# Fitting a minibinder to an ArsR-type helix-turn-helix protein

The site on this HTH arsR-type domain-containing protein posed a problem of mixed chemistry. Its helices presented isoleucine, methionine and phenylalanine close to glutamate, arginine and lysine, so a binder had to cover a greasy surface without stranding charged groups away from water.

Target sequence: MHENESTAHKVGSSLNAHQRAAAFPARERPTRVHNVRRKTTLKRPRPAGAAETAKAENRICEMQVRICKALANTTRLRMLDLLGKKAYTVSGLQAELGVPLANVSVQLATLRSAGVVVTEKKGRQVYCSLALPEVRQACHFIRQVLKAQVRKTQSLHI

Starting minibinder, 94 residues: DDDDKDILVFIIFQALFLLIILRLLREELKKGDGEDEEEYKEIIAVLREILKKMKQMFAEYKAKKDNDDDDEKEEEEKKLEEAFKEIDEMLKDL

Here is the predicted structure of the unmutated complex.
């Protein structure tokens, strides 16, 4: 059955001519028009999306790196644990973490810049909460794996 | 012996990151929609293929694992199925 629509015009030739395609369908354009005496043996459009797919994959990796960089700090991991339980004011985070307010502010700005937390002003106070609960779930899952292996890389006093 | 658990852990991490990526992408689409729409369609297409591969890996994991009663594995499998459902819903909205 079926179909495949495979390449009814096989032929491929293996010579890959470069073809630049925009973000929408690949636009194949021969560089010269007269080079066919009668039949152009290979006018085949490049598969749409080959270059665009590689670009999309890179952009996805860049988004992953952004999240991973936001997680690479013990104070920020402790902040995520607290924010997974409820929203906090900045001073509430400081009280739970026991570090200088300037440190809390810097770490919170990093988490906000990565899109991991959001803030909302209520009256004169600013409350922080998780925008991406899946980030905390991933961190928690990593800790469960470490506990199961009975290994300690560092004490996590969050 | 522990290969089944390693495969499940891998799929779970990928599902969590896929959810994170989809939420970030949705926020970008809300902010500057319009001129990059074709680029976002390509990104979404790649994410759909990733989800398809993850579902295939999970189906192969379920077909090969022994029939066991590990409650921890069953709980994690259920969480993964919920994540797949949420990913499917987010992709429909995009």
């Amino acid at each position: 059955m079926h179909e495949n629509e495979s390449t009814a015009h096989k032929v491929g030739s293996s010579l890959n001519a470069h073809q630049r395609a925009a973000a929408f369908p690949a636009r194949e354009r021969p560089t010269r028009v007269h080079n066919v005496r009668r039949k152009t043996t290979l006018k085949r459009p490049r598969p749409a999306g080959a270059a665009e797919t590689a670009k999309a994959e890179n952009r996805i990796c860049e988004m992953q790196v952004r999240i991973c960089k936001a997680l690479a700090n013990t104070t920020r991991l402790r902040m995520l644990d607290l924010l997974g339980k409820k929203a906090y004011t900045v001073s509430g985070l400081q009280a739970e973490l026991g570090v200088p307010l300037a440190n809390v502010s810097v770490q919170l700005a990093t988490l906000r810049s990565a899109g991991v937390v959001v803030t909302e002003k209520k009256g004169r106070q600013v409350y922080c909460s998780l925008a991406l609960p899946e980030v905390r779930q991933a961190c928690h899952f990593i800790r469960q794996v470490l506990k199961a292996q009975v290994r300690k890389t560092q004490s996590l006093h969050i | 012996d522990d290969d089944d658990k390693d495969i499940l852990v891998f799929i779970i991490f990928q599902a969590l990151f896929l959810l994170i990526i989809l939420r970030l992408l949705r926020e970008e689409l809300k902010k500057g929609d319009g001129e990059d729409e074709e680029e976002y369609k390509e990104i979404i297409a790649v994410l759909r293929e990733i989800l398809k591969k993850m579902k295939q890996m999970f189906a192969e994991y379920k077909a090969k694992k022994d029939n066991d009663d590990d409650d921890e594995k069953e709980e994690e499998e259920k969480k993964l199925e919920e994540a797949f459902k949420e990913i499917d819903e987010m992709l429909k909205d995009l």

All structures and binding outcomes here were computed, not measured. At the start, binder helix 1 lay across target M63, I67, A138 and F141, helix 2 covered target A56 and I60, and helix 3 approached target E134 and F141. Each mutant carried swaps in the binder and was compared with the incumbent, the best design up to that point.

1. When the binder took on V9N and F13I, its predicted engagement with the target was enhanced. On helix 1, N9 kept valine's contact with target F141 and added V145. Position 13 traded target A138 for F141 while holding I142, and binder D6 gained a salt bridge to target K152. The smaller isoleucine may have seated the helix better, though neither swap was tested alone. This mutant became the incumbent.

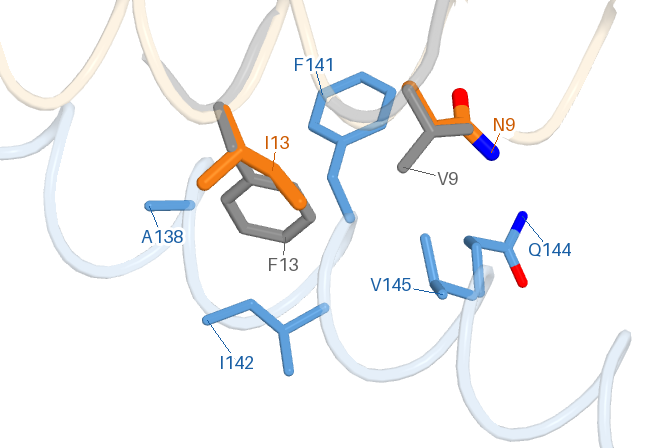
F13I and V9N near target F141, I142 and V145, with old side chains gray, new ones orange and target residues blue. Dashes in these pictures mark polar contacts in a single prediction; only those that persist from model to model count as bonds in the text.

2. With D2R, I12L and Q14M, all on helix 1, the binder was expected to bind less avidly. Position 2 lost a glancing contact with target K152, L12 still met target F141, and position 14 remained unengaged. The pose shifted, and binder N9 came off target F141. Repulsion from the target's lysine or altered branching at position 12 could have been responsible. The incumbent stayed.

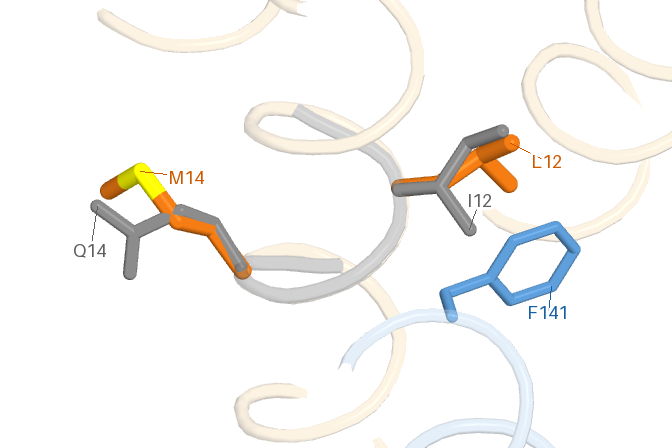
I12L and Q14M with target F141, the old binder laid onto the new pose.

3. Next came D6I and E27R, toward opposite ends of helix 1. Predicted affinity was raised greatly. Position 6 exchanged a hydrogen bond to target Q149 and its salt bridge to K152 for packing against A148. Where E27 had lacked a steady partner, R27 hydrogen-bonded to the target backbone at G115 and A131 and lay against L132. Arginine's reach and hydrogen-bond donors plausibly suited these loops, although the credit could not be divided. As the pose moved, binder D2 paired with target R151 and binder F17 met target I67. Both swaps were carried forward.

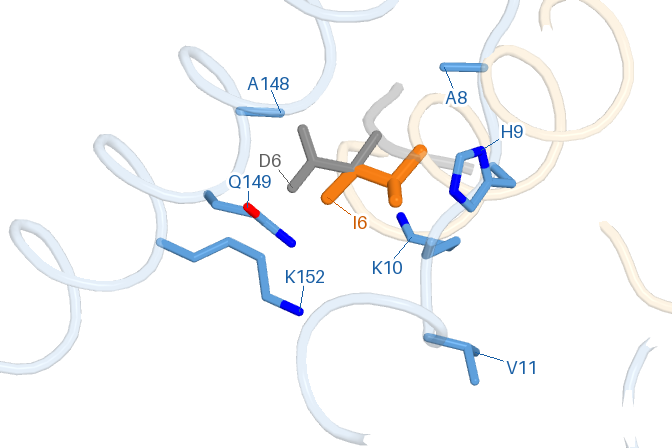
D6I beside target A148, Q149 and K152.

4. The modelled outcome for I7R, R23K and K79V was a gain over the incumbent. On helix 1, position 7 stayed clear of the target, and K23 retained arginine's packing and its salt bridge to target E134. On helix 3, V79 reached target F141, whereas lysine had made no lasting contact. Extra nonpolar cover for that ring was a plausible cause, but the pose also changed and binder L24 left target M63. This mutant became the incumbent.

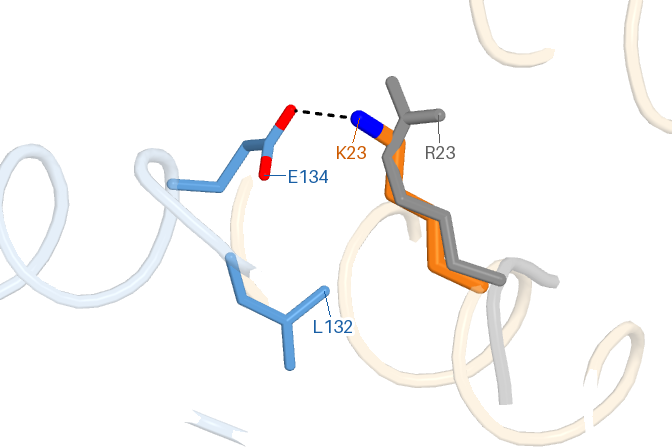
R23K beside target L132 and E134.

5. Predicted affinity after F17M and E49R stood about level with the incumbent's. In the middle of helix 1, M17 kept target Q64 and I67 but lost the ring's contacts with C68 and A138. On helix 2, the previously unengaged position 49 only grazed target T53. A flexible hydrophobic chain apparently could stand in for the ring, but neither swap was kept.

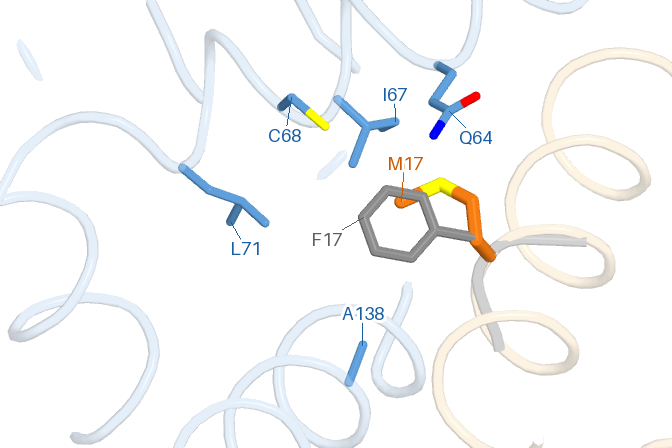
F17M among target Q64, I67, C68 and A138.

6. When the binder took on F17P, I20K and I21M, its predicted engagement was severely impaired. These helix 1 positions had covered the centre of the site, including target M63, I67, V135 and A138. The mutant could not be placed reliably, so its contacts were unknown. Proline probably disrupted the helix, and lysine may have brought charge into a largely nonpolar seam. The incumbent stayed.

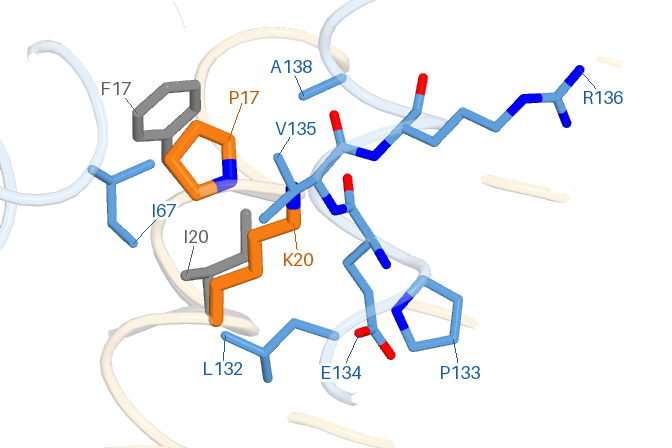
F17P and I20K laid onto the earlier pose, near target I67, E134, V135 and A138.

7. With F17M and L19I, the binder was expected to bind much as before. In a shifted pose, M17 retained only target Q64, while I19 rested against target E134 as leucine had. This again suggested that the ring's broader contacts were dispensable. The mutant was set aside.

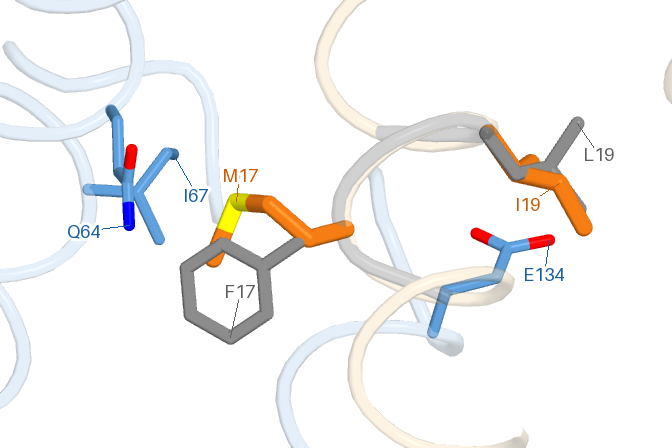
F17M and L19I near target Q64, I67 and E134, the old binder laid onto the new pose.

8. Next came K5L and I12A on helix 1. Predicted affinity was lowered. K5 had skimmed target Q144 and R151, whereas L5 found no steady partner. A12 still touched target F141, presumably covering less of it. Farther away, binder I6 lost target Q149, and binder R27 lost target G115 and L132. Weaker support at position 12 may have unsettled the helix, though K5L could have contributed. Neither swap was kept.

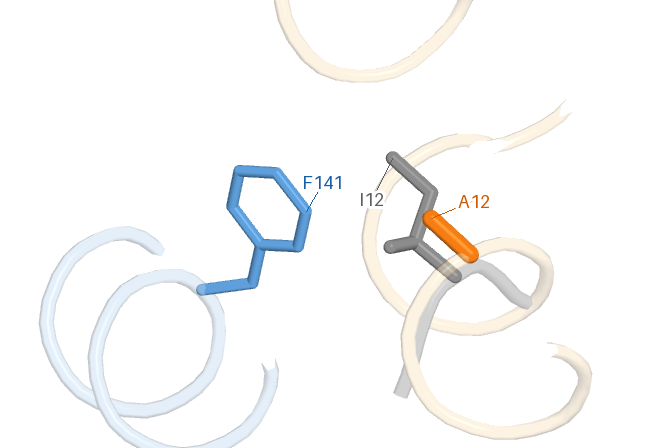
I12A beside target F141.

9. The computed outcome for L16M and E39V was a wash. On helix 1, M16 held target E134, Q137 and A138 but released F141. On helix 2, position 39 traded its salt bridge to target R59 for packing against K55. The pose moved: binder E35 picked up target R59 and binder L24 regained target M63, perhaps compensating, while binder I6 left target Q149. The incumbent remained.

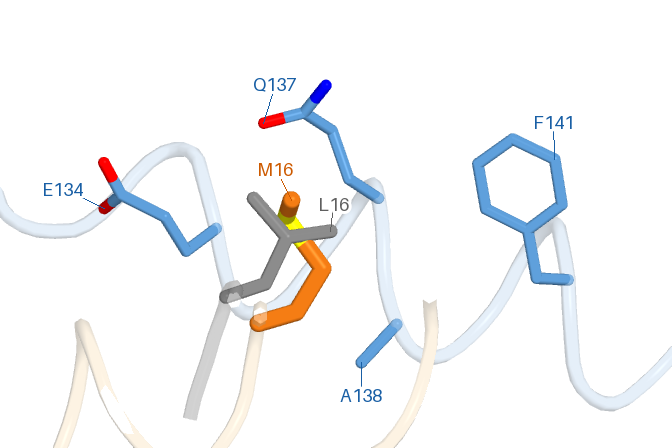
L16M among target E134, Q137, A138 and F141.

10. Modelled affinity after D2A and E42S stood roughly level with the incumbent's. A2 gave up the salt bridge to target R151 and merely brushed A148. On helix 2, E42 had lain against target E52, T53 and A56, hydrogen-bonding to T53, whereas serine scarcely reached E52 and A56. Such peripheral polar contacts may have been worth little in competition with water. The swaps were dropped.

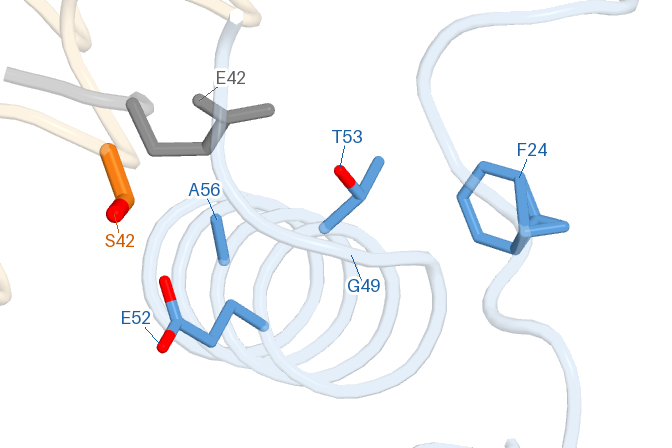
E42S near target E52, T53 and A56.

11. When the binder took on I43M and E49S in helix 2, its predicted engagement was preserved. Like isoleucine, M43 covered target A56, R59 and I60, suggesting that this patch accepted either hydrophobic shape. Position 49 remained unengaged. New packing of binder I21 against target Q64, and binder E39 against target R59, brought no evident advantage, and the incumbent stayed.

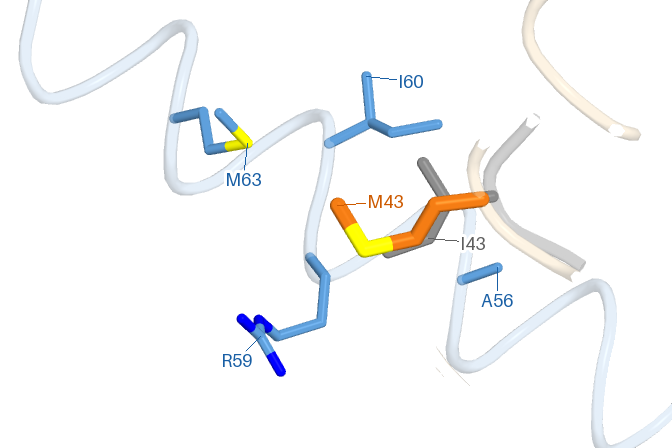
I43M beside target A56, R59, I60 and M63.

12. With L25V and E49F, the binder was expected to bind about as avidly as before. On helix 1, V25 settled against target M63, which leucine had only grazed, and binder L24 joined it. F49 found nothing steady to cover. Binder I6 lost target Q149 and binder E28 lost its salt bridge to target R59, so gains and losses may have cancelled. Neither swap was retained.

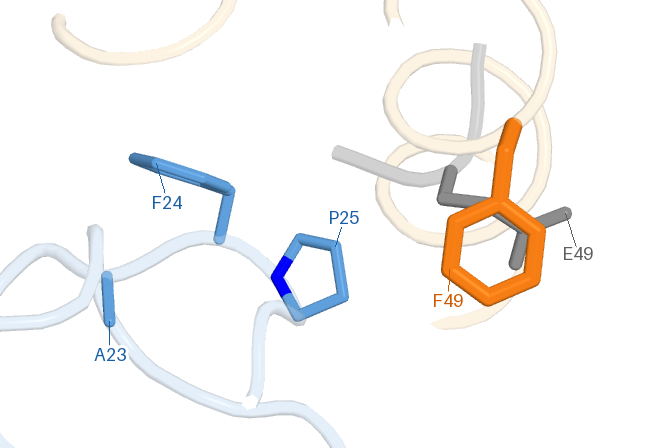
E49F with target A23, F24 and P25.

13. Next came E42N and V79M. Predicted affinity was neither clearly raised nor lowered. In a shifted pose, the shorter N42 lost the hydrogen bond to target T53 and only skirted A48, E52 and A56. M79 kept valine's contact with target F141, consistent with either nonpolar side chain serving there. The incumbent held.

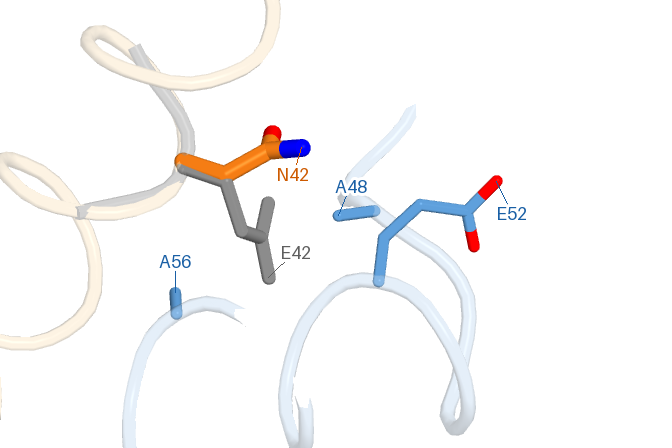
E42N near target A48, E52 and A56, the old binder laid onto the new pose.

14. The modelled outcome for A45K and E86Q was a wash. Position 45 on helix 2 engaged the target in neither form. On helix 3, E86 had sat near the like charge of target E134, which neutral Q86 touched only lightly. That apparent repulsion had probably cost little, and the swaps were not kept.

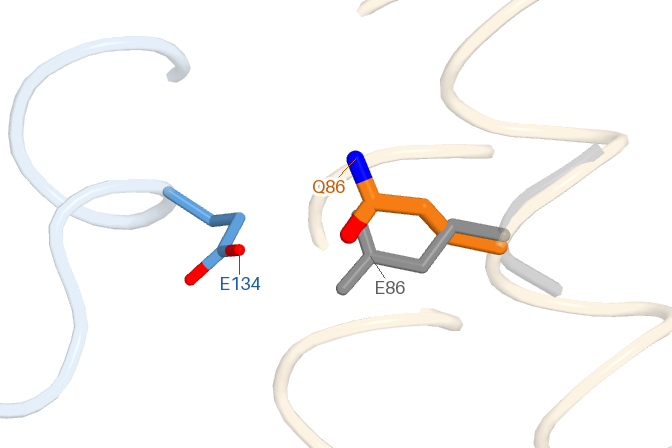
E86Q beside target E134.

15. Predicted affinity after E42A and E49R stood about level with the incumbent's. A42 retained target E52 but lost T53 and A56, while R49 brushed target T53 and E57 without forming a salt bridge. Binder R27 also came off target L132. This edge of helix 2 again seemed tolerant, and the incumbent stayed.

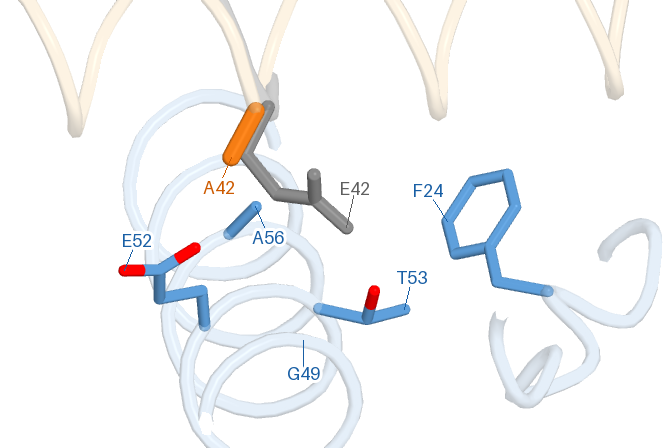
E42A near target E52, T53 and A56.

The best design overall was mutant 4, carrying D6I, I7R, V9N, F13I, R23K, E27R and K79V. It was predicted to bind far better than the start, with a confidently modelled interface.

Final sequence: DDDDKIRLNFIIIQALFLLIILKLLRRELKKGDGEDEEEYKEIIAVLREILKKMKQMFAEYKAKKDNDDDDEKEEEEKVLEEAFKEIDEMLKDL

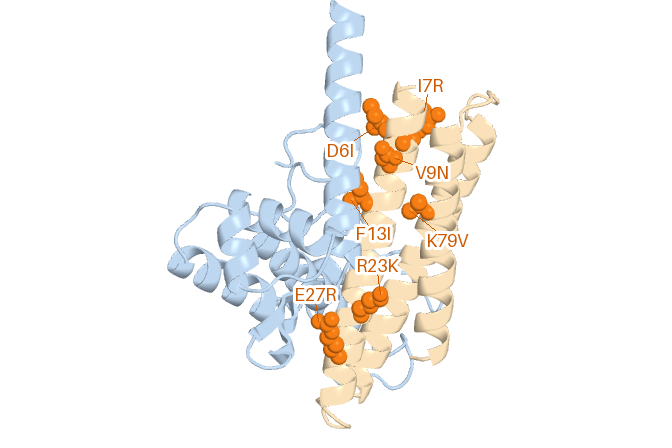
The final complex, with the target pale blue, the binder pale orange and side chains that differ from the start as orange spheres.

The predictions favored an unbroken helix 1 with a nonpolar face. Binder L16, F17, I20, I21 and L24 covered the patch around target M63, I67, V135 and A138, while I43, V46 and L47 on binder helix 2 gathered around target I60. Methionine was tolerated at binder positions 16, 17, 43 and 79. Target F141 was flanked by binder I12, I13, L16 and V79, and binder I6 and N9 extended the contact to target A148 and V145.

Around that core, the favored design placed an arginine at binder position 27 to reach the target's loop backbone, a positive residue at 23 for target E134, and acids near target R59. The largest predicted gain came with I6 and R27 together. Because swaps always came in groups, each individual preference remained an inference.

The predictions argued against putting proline and a buried charge into the middle of helix 1, and for caution in replacing binder I12, which both of the other losing mutants had changed. Reworking binder positions 42, 45, 49 and 86 offered no predicted benefit.